The target is a bacterial CDGSH-type iron-binding zinc finger domain protein: MDKTVVKCFKNGPYEIQGEVEITDANGKKVSKDGTGTYHLCRCGGSSKKPFCDGTHSRIQFKSE

The starting binder is an antibody Fv: VH: EVQLVQSGAEVKKPGSSVKVSCKASGYTSKYYAVSWVRQAPGQGLEWMGEIEPSFGTLYYAQKFQGRVTITADESTSTAYMELSSLRSEDTAVYYCARAYILAEELTYYWGQGTLVTVSS VL: NFMLTQPHSVSESPGKTVTISCTRSSGSITSRSVQWYQQRPGSAPTTVIYRSSERPSGVPDRFSGSIDSSSNSASLTISGLKTEDEADYYCQSLDDNYDSFVFGGGTKLTVL

Predicted structure:
């Protein structure tokens, strides 16, 4: 059984690879069915949270 | 190592449009940004806009809103900038600058520039 | 919403140290990272500093970047000046609403 993998990119977003259900604050599903790749905001600046919009690169976000 | 090659110099009439291409080679990641920056003769750098195709993000400088269209064709690793309703003040060297946005070292690599001359 | 102001030109002799300032007109210089670009005559710009003080691979350690919150400015310092450092230098930051890059007006460095 393969695990869903969450990668913390240095200076970048969280990356989820696998089958996952992501819901908004009302419980509405915002992920697709099946296996996928998602990038979630880590820098706090995305205009489409929870998903990365690339703001980390523009602000030169720094993290481990 | 990424190399960027831009389309060749153009001479345009006022009121027309120009479309400059920026092709990346030696690089296959889809997680990139391309900024467009112009430089009029003897002047400084002026940012025009940026595209981040994999995240579906487009930015336009307010000065160029409504005149600039930035697109990307990921199958050919090519970005495009189209500027419409050209005026003589649009005469400049147009640069593309590309970054891999999941890289630890987030720096832009610049193309060689494309001279666009707008004359009557 | 803000401007980045640089001196129009600076000059200094080979082997010496020069500092190029980049002063932010409104809001804090610390609210956004500052990048520095070098543009030699006839060439495209290249990055010499990003994240205010970090050097890309291949940039000599005689290039350094710093922030001075009291003067609301960033600085590029080049020690051990070489004639090859003669170029235009631009600072750049991101505006407060994440929409636009803001460039300084550029500084022409002459190495005499």
């Amino acid at each position: 059984m393969d695990k869903t993998v969450v990668k913390c990119f240095k200076n970048g977003p969280y990356e989820i690879q696998g089958e996952v259900e992501i819901t908004d604050a009302n419980g509405k599903k915002v992920s697709k069915d099946g296996t996928g790749t998602y990038h979630l905001c880590r820098c706090g600046g995305s205009s489409k949270k929870p998903f990365c919009d690339g703001t980390h690169s523009r602000i030169q976000f720094k993290s481990e | 190592e990424v190399q960027l090659v831009q389309s060749g110099a153009e001479v345009k009439k006022p009121g027309s449009s120009v479309k400059v291409s920026c092709k990346a080679s030696g690089y296959t990641s889809k997680y990139y940004a391309v900024s467009w920056v112009r430089q009029a003769p003897g002047q400084g750098l002026e940012w025009m806009g940026e595209i981040e195709p994999s995240f579906g993000t487009l930015y336009y400088a307010q000065k160029f809103q409504g005149r600039v269209t930035i697109t990307a064709d990921e199958s050919t690793s090519t970005a495009y900038m189209e500027l419409s309703s050209l005026r003589s003040e649009d005469t400049a060297v147009y640069y593309c600058a590309r970054a891999y946005i999941l890289a630890e070292e987030l720096t832009y690599y610049w193309g060689q520039g494309t001279l666009v001359t707008v004359s009557s | 919403n803000f401007m980045l102001t640089q001196p129009h030109s600076v000059s200094e002799s080979p082997g010496k140290t020069v500092t190029i300032s980049c002063t932010r007109s409104s809001g804090s210089i610390t609210s956004r990272s500052v990048q520095w670009y070098q543009q030699r005559p006839g060439s495209a710009p290249t990055t010499v500093i990003y994240r205010s003080s970090e050097r890309p691979s291949g940039v000599p350690d005689r290039f350094s970047g710093s922030i001075d919150s009291s003067s609301n400015s960033a600085s590029l310092t080049i020690s051990g000046l070489k004639t090859e450092d003669e170029a235009d230098y631009y600072c750049q930051s991101l505006d407060d609403n994440y929409d636009s890059f803001v460039f300084g007006g550029g500084t022409k460095l002459t190495v005499l």

The site centers on the target's helix from T55 to I59 and the loops on either side, with F9, K10, N11, P13 and H39 nearby. Binder residues are marked HC (heavy chain) or LC (light chain) and numbered sequentially along each chain; unmarked residues are the target's.

All structures and outcomes here are computed, not measured. Each variant is built on the best design so far, the baseline, and its mutations carry forward only if it improves on that design.

LC S33 rests against Q60, and LC D99 makes a backbone hydrogen bond to R58. Is S to P at LC position 33, with D to T at LC position 99, an improvement or a regression? A predicted improvement, and the new baseline. LC P33 touches I59 as well as Q60, LC T99 keeps the bond, and LC F101 now meets R58. Added nonpolar contact may help, though neither mutation is tested alone.

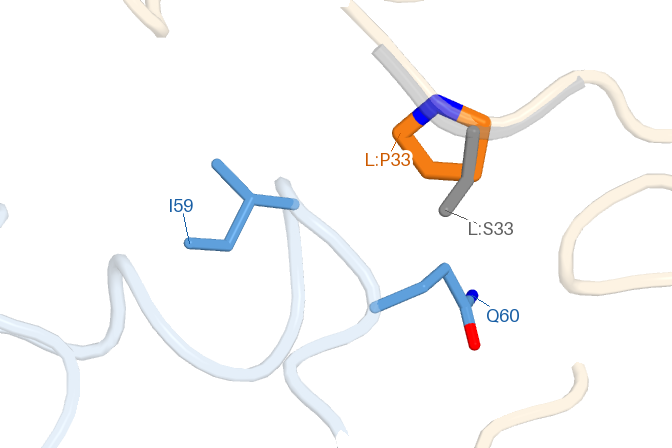
S to P at LC position 33 beside I59 and Q60, with the old side chain gray, the new one orange and target residues blue. The close-ups each come from a single predicted structure, whose polar contacts are dashed; the text counts only contacts that most of the models share.

HC E104 forms a salt bridge with K10, and LC T99 bonds to R58. Is E to H at HC position 104, with T to E at LC position 99, likely to strengthen binding? No, it is predicted to weaken it. Both positions keep their backbone bonds, but the salt bridge disappears. Mostly neutral histidine is probably a poorer partner for lysine.

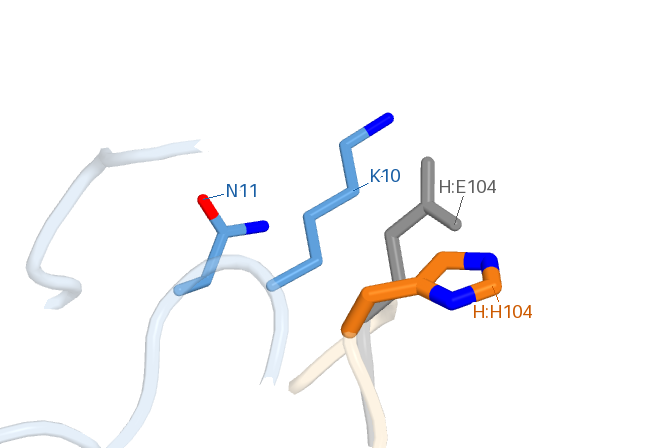
E to H at HC position 104, beside K10 and N11.

HC L102 lies against F9 and P13, while HC L106 touches S57 and bonds to Q60. Is binding lost with L to Y at HC position 102 and L to T at HC position 106? Yes, predicted binding declines. The tyrosine adds H39, C52 and H56, and the threonine trades S57 for another bond to Q60. Neighboring binder residues lose contact with H39 and D53, so the larger ring may crowd them.

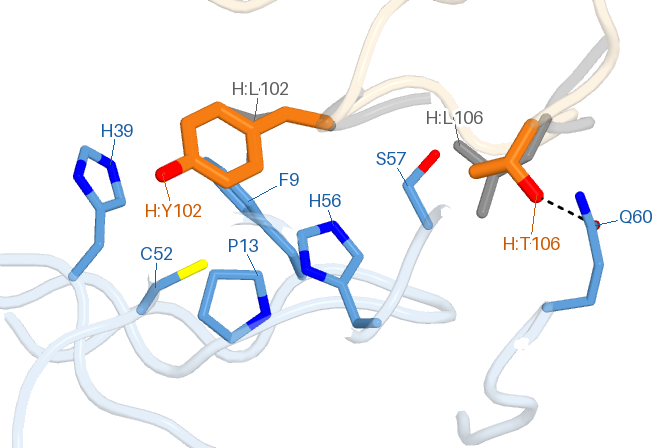
L to Y at HC position 102 and L to T at HC position 106, near F9, P13, H39, S57 and Q60.

HC E52 touches G54, and HC T57 hydrogen-bonds to the backbone of D53. Does E to M at HC position 52, with T to A at HC position 57, strengthen binding? Yes, in the prediction, and this becomes the baseline. The methionine reaches R58 as well as G54, while the alanine gives up the bond. Removing a negative charge near the acidic D53 may also help.

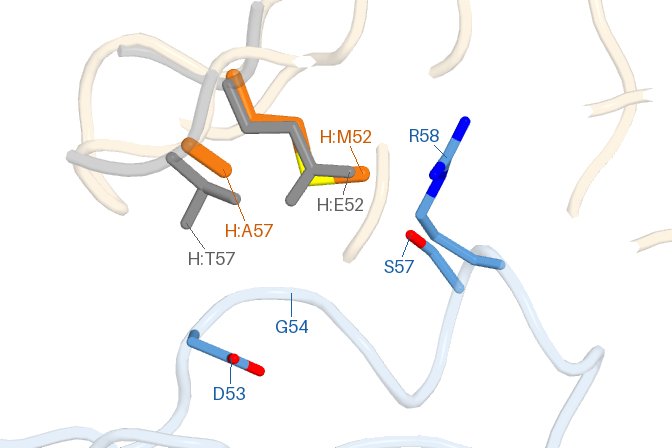
E to M at HC position 52 and T to A at HC position 57, near D53, G54 and R58.

HC I101 touches S57 and bonds to H56, while HC E104 pairs with K10. Does I to T at HC position 101, with E to D at HC position 104, hurt binding? Yes, it hurts modelled binding. The threonine keeps its position's contacts, but the aspartate loses the salt bridge. Charge alone seems insufficient without glutamate's reach.

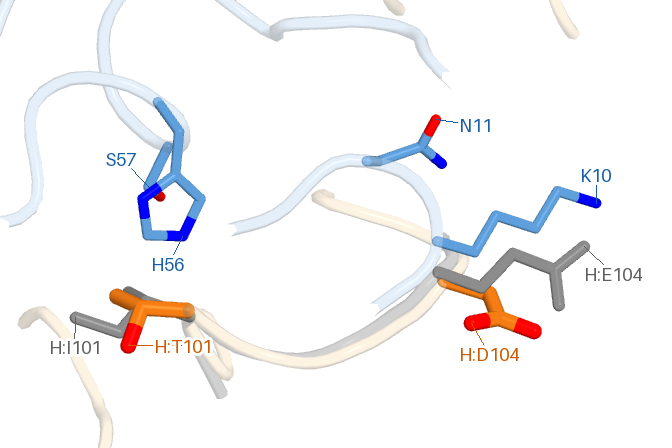
I to T at HC position 101 and E to D at HC position 104, near K10, N11, H56 and S57.

HC L58 has no lasting target contact; LC Y98 covers T55 and I59 and makes a backbone bond to R58. Is L to I at HC position 58, with Y to N at LC position 98, an improvement or a regression? Neither; it is predicted to perform on par, so the baseline stands. The asparagine keeps only the backbone bond, suggesting that the ring is dispensable.

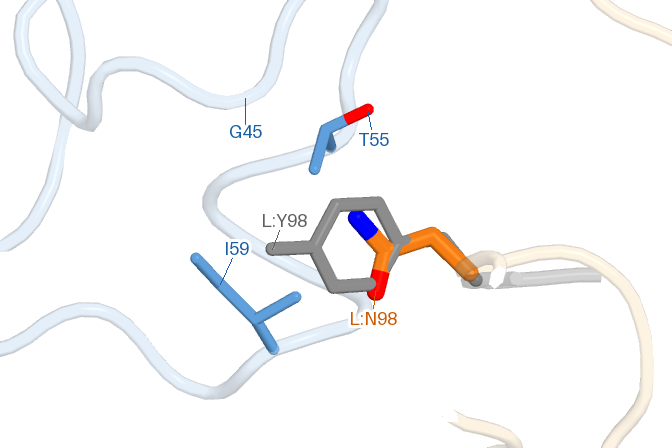
Y to N at LC position 98, beside G45, T55 and I59.

HC G56 grazes K48, and HC Y100 grazes F9. Is G to N at HC position 56, with Y to T at HC position 100, likely to strengthen binding? No, weaker binding is expected. The asparagine gains a backbone bond to K48, and the threonine has no stable contact. These contacts do not explain the decline; either original residue might support its loop's shape.

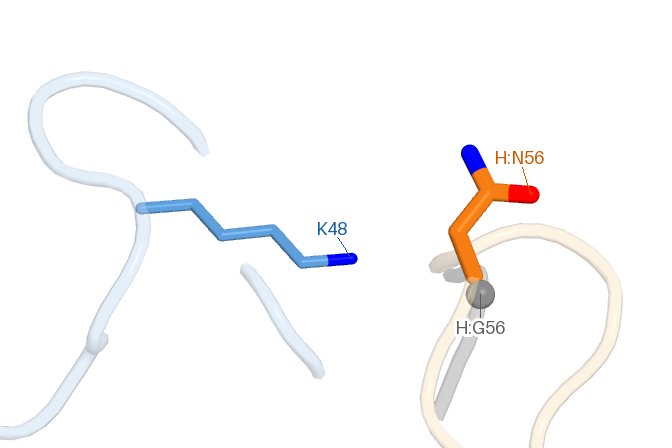
G to N at HC position 56, beside K48.

HC I101 contacts H56 and S57, and LC Y98 contacts T55, R58 and I59. Is binding lost with I to P at HC position 101 and Y to P at LC position 98? Yes, computed binding falls. HC P101 retains its contacts, but LC P98 only skims the helix and loses the R58 bond. Asparagine keeps that bond and is tolerated, so its loss is a plausible cause, though either proline could strain its loop.

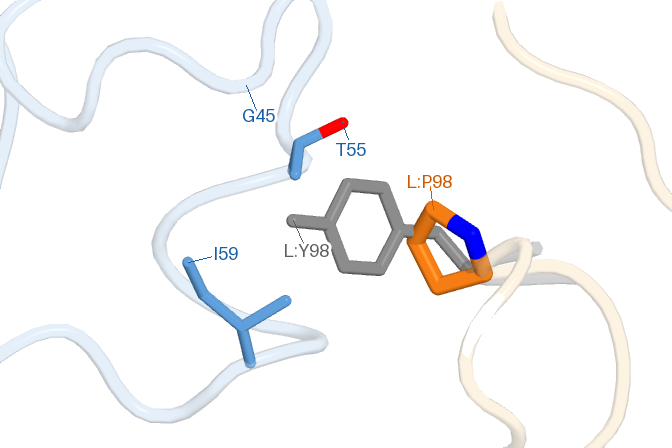
Y to P at LC position 98, beside G45, T55 and I59.

HC A57 scarcely reaches D53, and LC Y98 lies over T55 and I59. Is binding diminished by A to K at HC position 57 with Y to N at LC position 98? No, it is predicted to stay about level, and the baseline holds. The lysine gains a salt bridge with D53 and a hydrogen bond to S47, while the asparagine again keeps just the R58 bond. The new polar contacts may only repay the cost of shedding water.

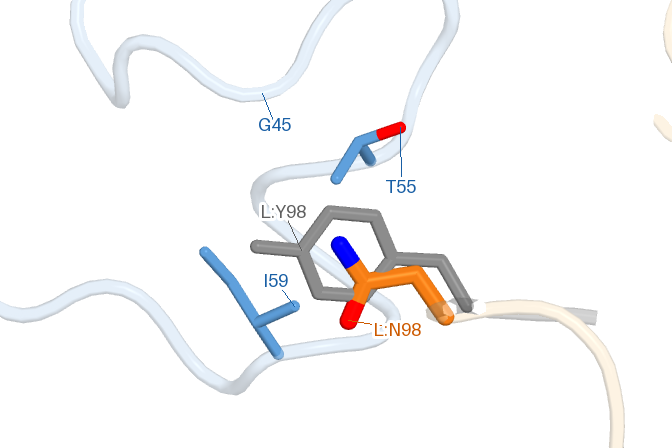
Y to N at LC position 98, with G45, T55 and I59.

HC Y59 lies against R58, and the framework residue LC Y50 brushes Q60. Does Y to N at HC position 59, with Y to I at LC position 50, strengthen binding? No, predicted binding gets weaker. The isoleucine still brushes Q60, but the asparagine hardly reaches R58. A broad ring probably supports the long arginine better than a small amide does.

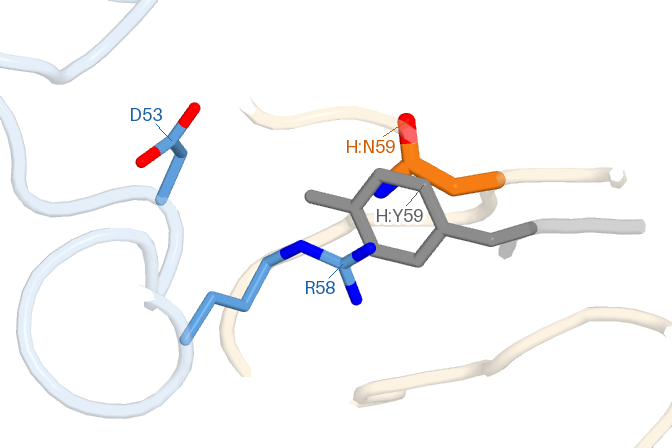
Y to N at HC position 59, beside D53 and R58.

HC L106 touches S57 and bonds to Q60, and LC F101 rests on R58. Does L to E at HC position 106, with F to Y at LC position 101, hurt binding? Yes, according to the prediction. The tyrosine adds a hydrogen bond to the backbone of R58, but the glutamate loses the Q60 bond. A charge held against S57 may be costly.

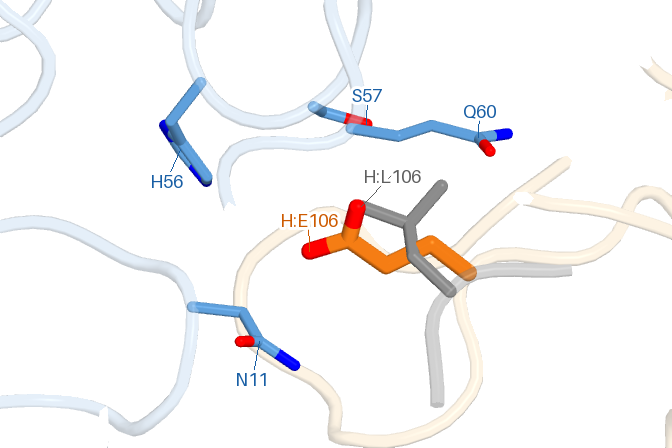
L to E at HC position 106, near N11, H56, S57 and Q60.

HC Y31 touches H39, and LC L94 sits against R58 and I59. Is Y to F at HC position 31, with L to N at LC position 94, an improvement or a regression? A large predicted regression. The phenylalanine keeps H39, whereas the asparagine loses I59 and nearly loses R58. Lost hydrophobic contact with the helix is the likelier cause.

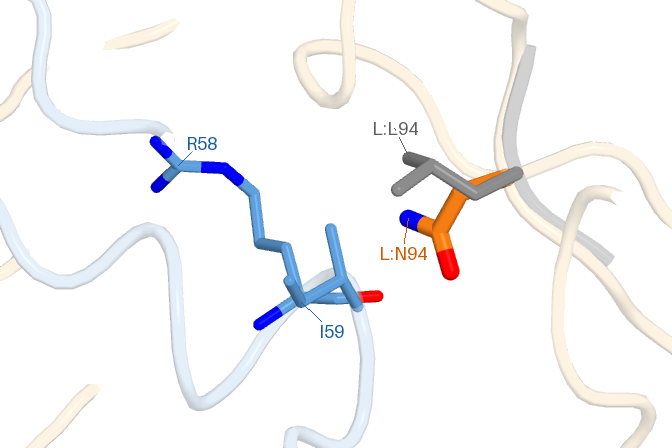
L to N at LC position 94, beside R58 and I59.

HC Y31 leans on H39, and HC L106 on S57. Is Y to H at HC position 31, with L to N at HC position 106, likely to strengthen binding? No, it is expected to weaken it. The histidine only grazes H39, and the asparagine leaves S57 while keeping the backbone bond to Q60. Looser packing at either position could be responsible.

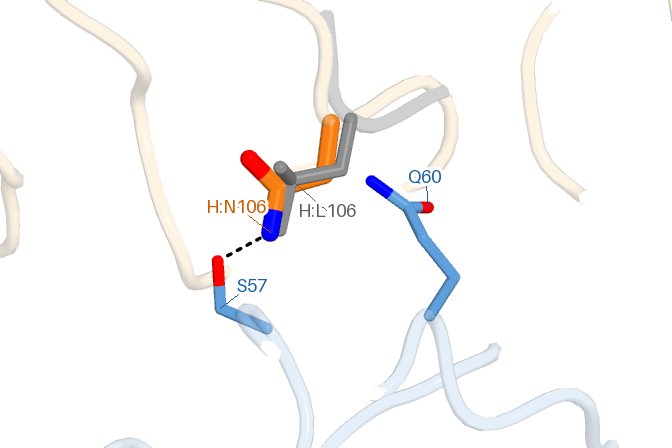
L to N at HC position 106, beside S57 and Q60.

LC R51 hydrogen-bonds to the backbone of Q60 and F61, and LC L94 touches R58 and I59. Is binding lost with R to K at LC position 51 and L to T at LC position 94? Yes, predicted binding drops sharply. The lysine touches N11 and bonds to the Q60 side chain but loses those backbone bonds; the threonine bonds to the R58 backbone but loses I59. Lysine probably cannot replace arginine's spread of hydrogen-bond donors, and a polar residue at LC position 94 again accompanies a large decline.

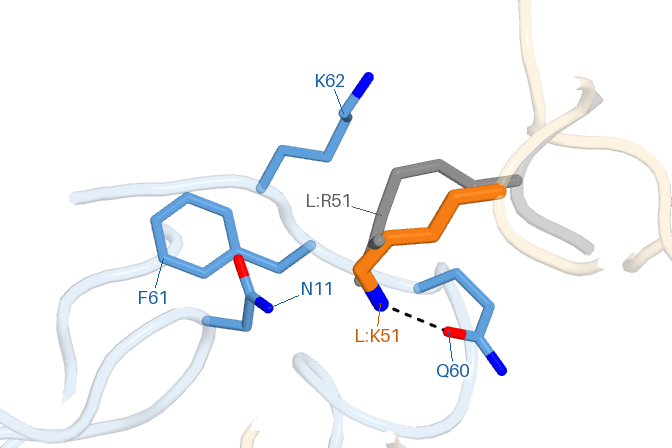
R to K at LC position 51, near N11, Q60, F61 and K62.

LC R51 holds the backbone of Q60 and F61, and LC E54 forms a salt bridge with K62. Is binding diminished by R to Y at LC position 51 with E to P at LC position 54? Yes, modelled binding is diminished. The tyrosine still lies against Q60 and K62, but the backbone bonds and the salt bridge are gone. This target loop appears to need polar partners as well as packing.

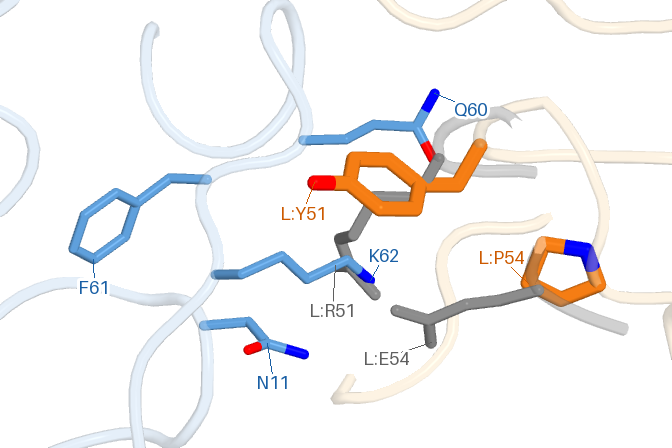
R to Y at LC position 51 and E to P at LC position 54, near Q60, F61 and K62.

HC A33 makes no regular target contact, and HC M52 touches G54 and R58. Does A to S at HC position 33, with M to I at HC position 52, strengthen binding? Yes, it strengthens predicted binding, and both mutations are kept. Neither position changes partners, but HC E50 now packs against R58 and LC Q35 bonds to Q60, while HC L106 loses its S57 contact and Q60 bond. The stiffer, branched isoleucine may seat the helix better, although the serine could contribute indirectly.

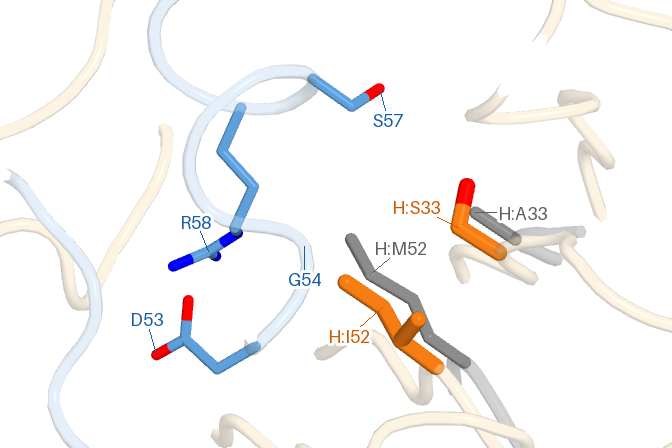
A to S at HC position 33 and M to I at HC position 52, near D53, G54, S57 and R58.

This variant is the best overall, carrying HC S33, HC I52, HC A57, LC P33 and LC T99. It is predicted to bind far better than the start, with moderate confidence in the modelled interface. Its sequence is: VH: EVQLVQSGAEVKKPGSSVKVSCKASGYTSKYYSVSWVRQAPGQGLEWMGEIIPSFGALYYAQKFQGRVTITADESTSTAYMELSSLRSEDTAVYYCARAYILAEELTYYWGQGTLVTVSS VL: NFMLTQPHSVSESPGKTVTISCTRSSGSITSRPVQWYQQRPGSAPTTVIYRSSERPSGVPDRFSGSIDSSSNSASLTISGLKTEDEADYYCQSLDDNYTSFVFGGGTKLTVL

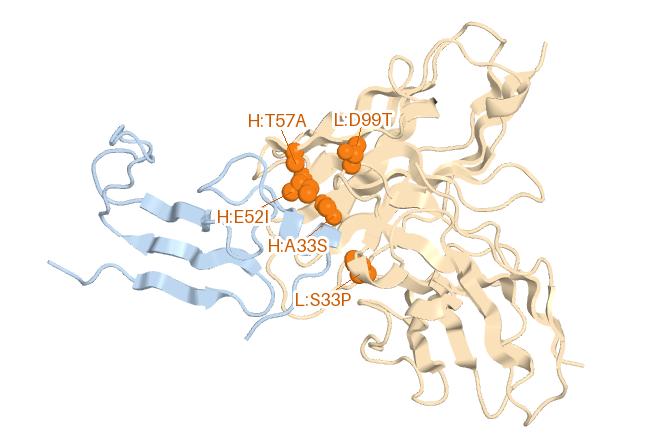
The whole final complex, with the target pale blue, the binder pale orange and side chains that differ from the start as orange spheres.

The predictions favor a binder that surrounds R58: an acid at HC position 50, a nonpolar side chain at HC position 52, aromatic rings at HC position 59 and LC position 101, and leucine at LC position 94. Proline at LC position 33 suits I59 and Q60, while at LC position 98 the backbone bond seems to matter more than the ring. Beyond the helix, they favor HC E104 reaching K10, LC R51 bonding to the backbone of Q60 and F61, LC E54 pairing with K62, and HC L102 against F9 and P13.

They disfavor polar replacements for HC L106 and LC L94, a shorter or neutral residue at HC position 104, extra bulk at HC position 102 and proline at LC position 98. Because the mutations come in pairs, each preference is an inference. Extra hydrogen bonds often bring no predicted gain, so the safer course is to preserve the packing around the helix and the charged anchors that flank it.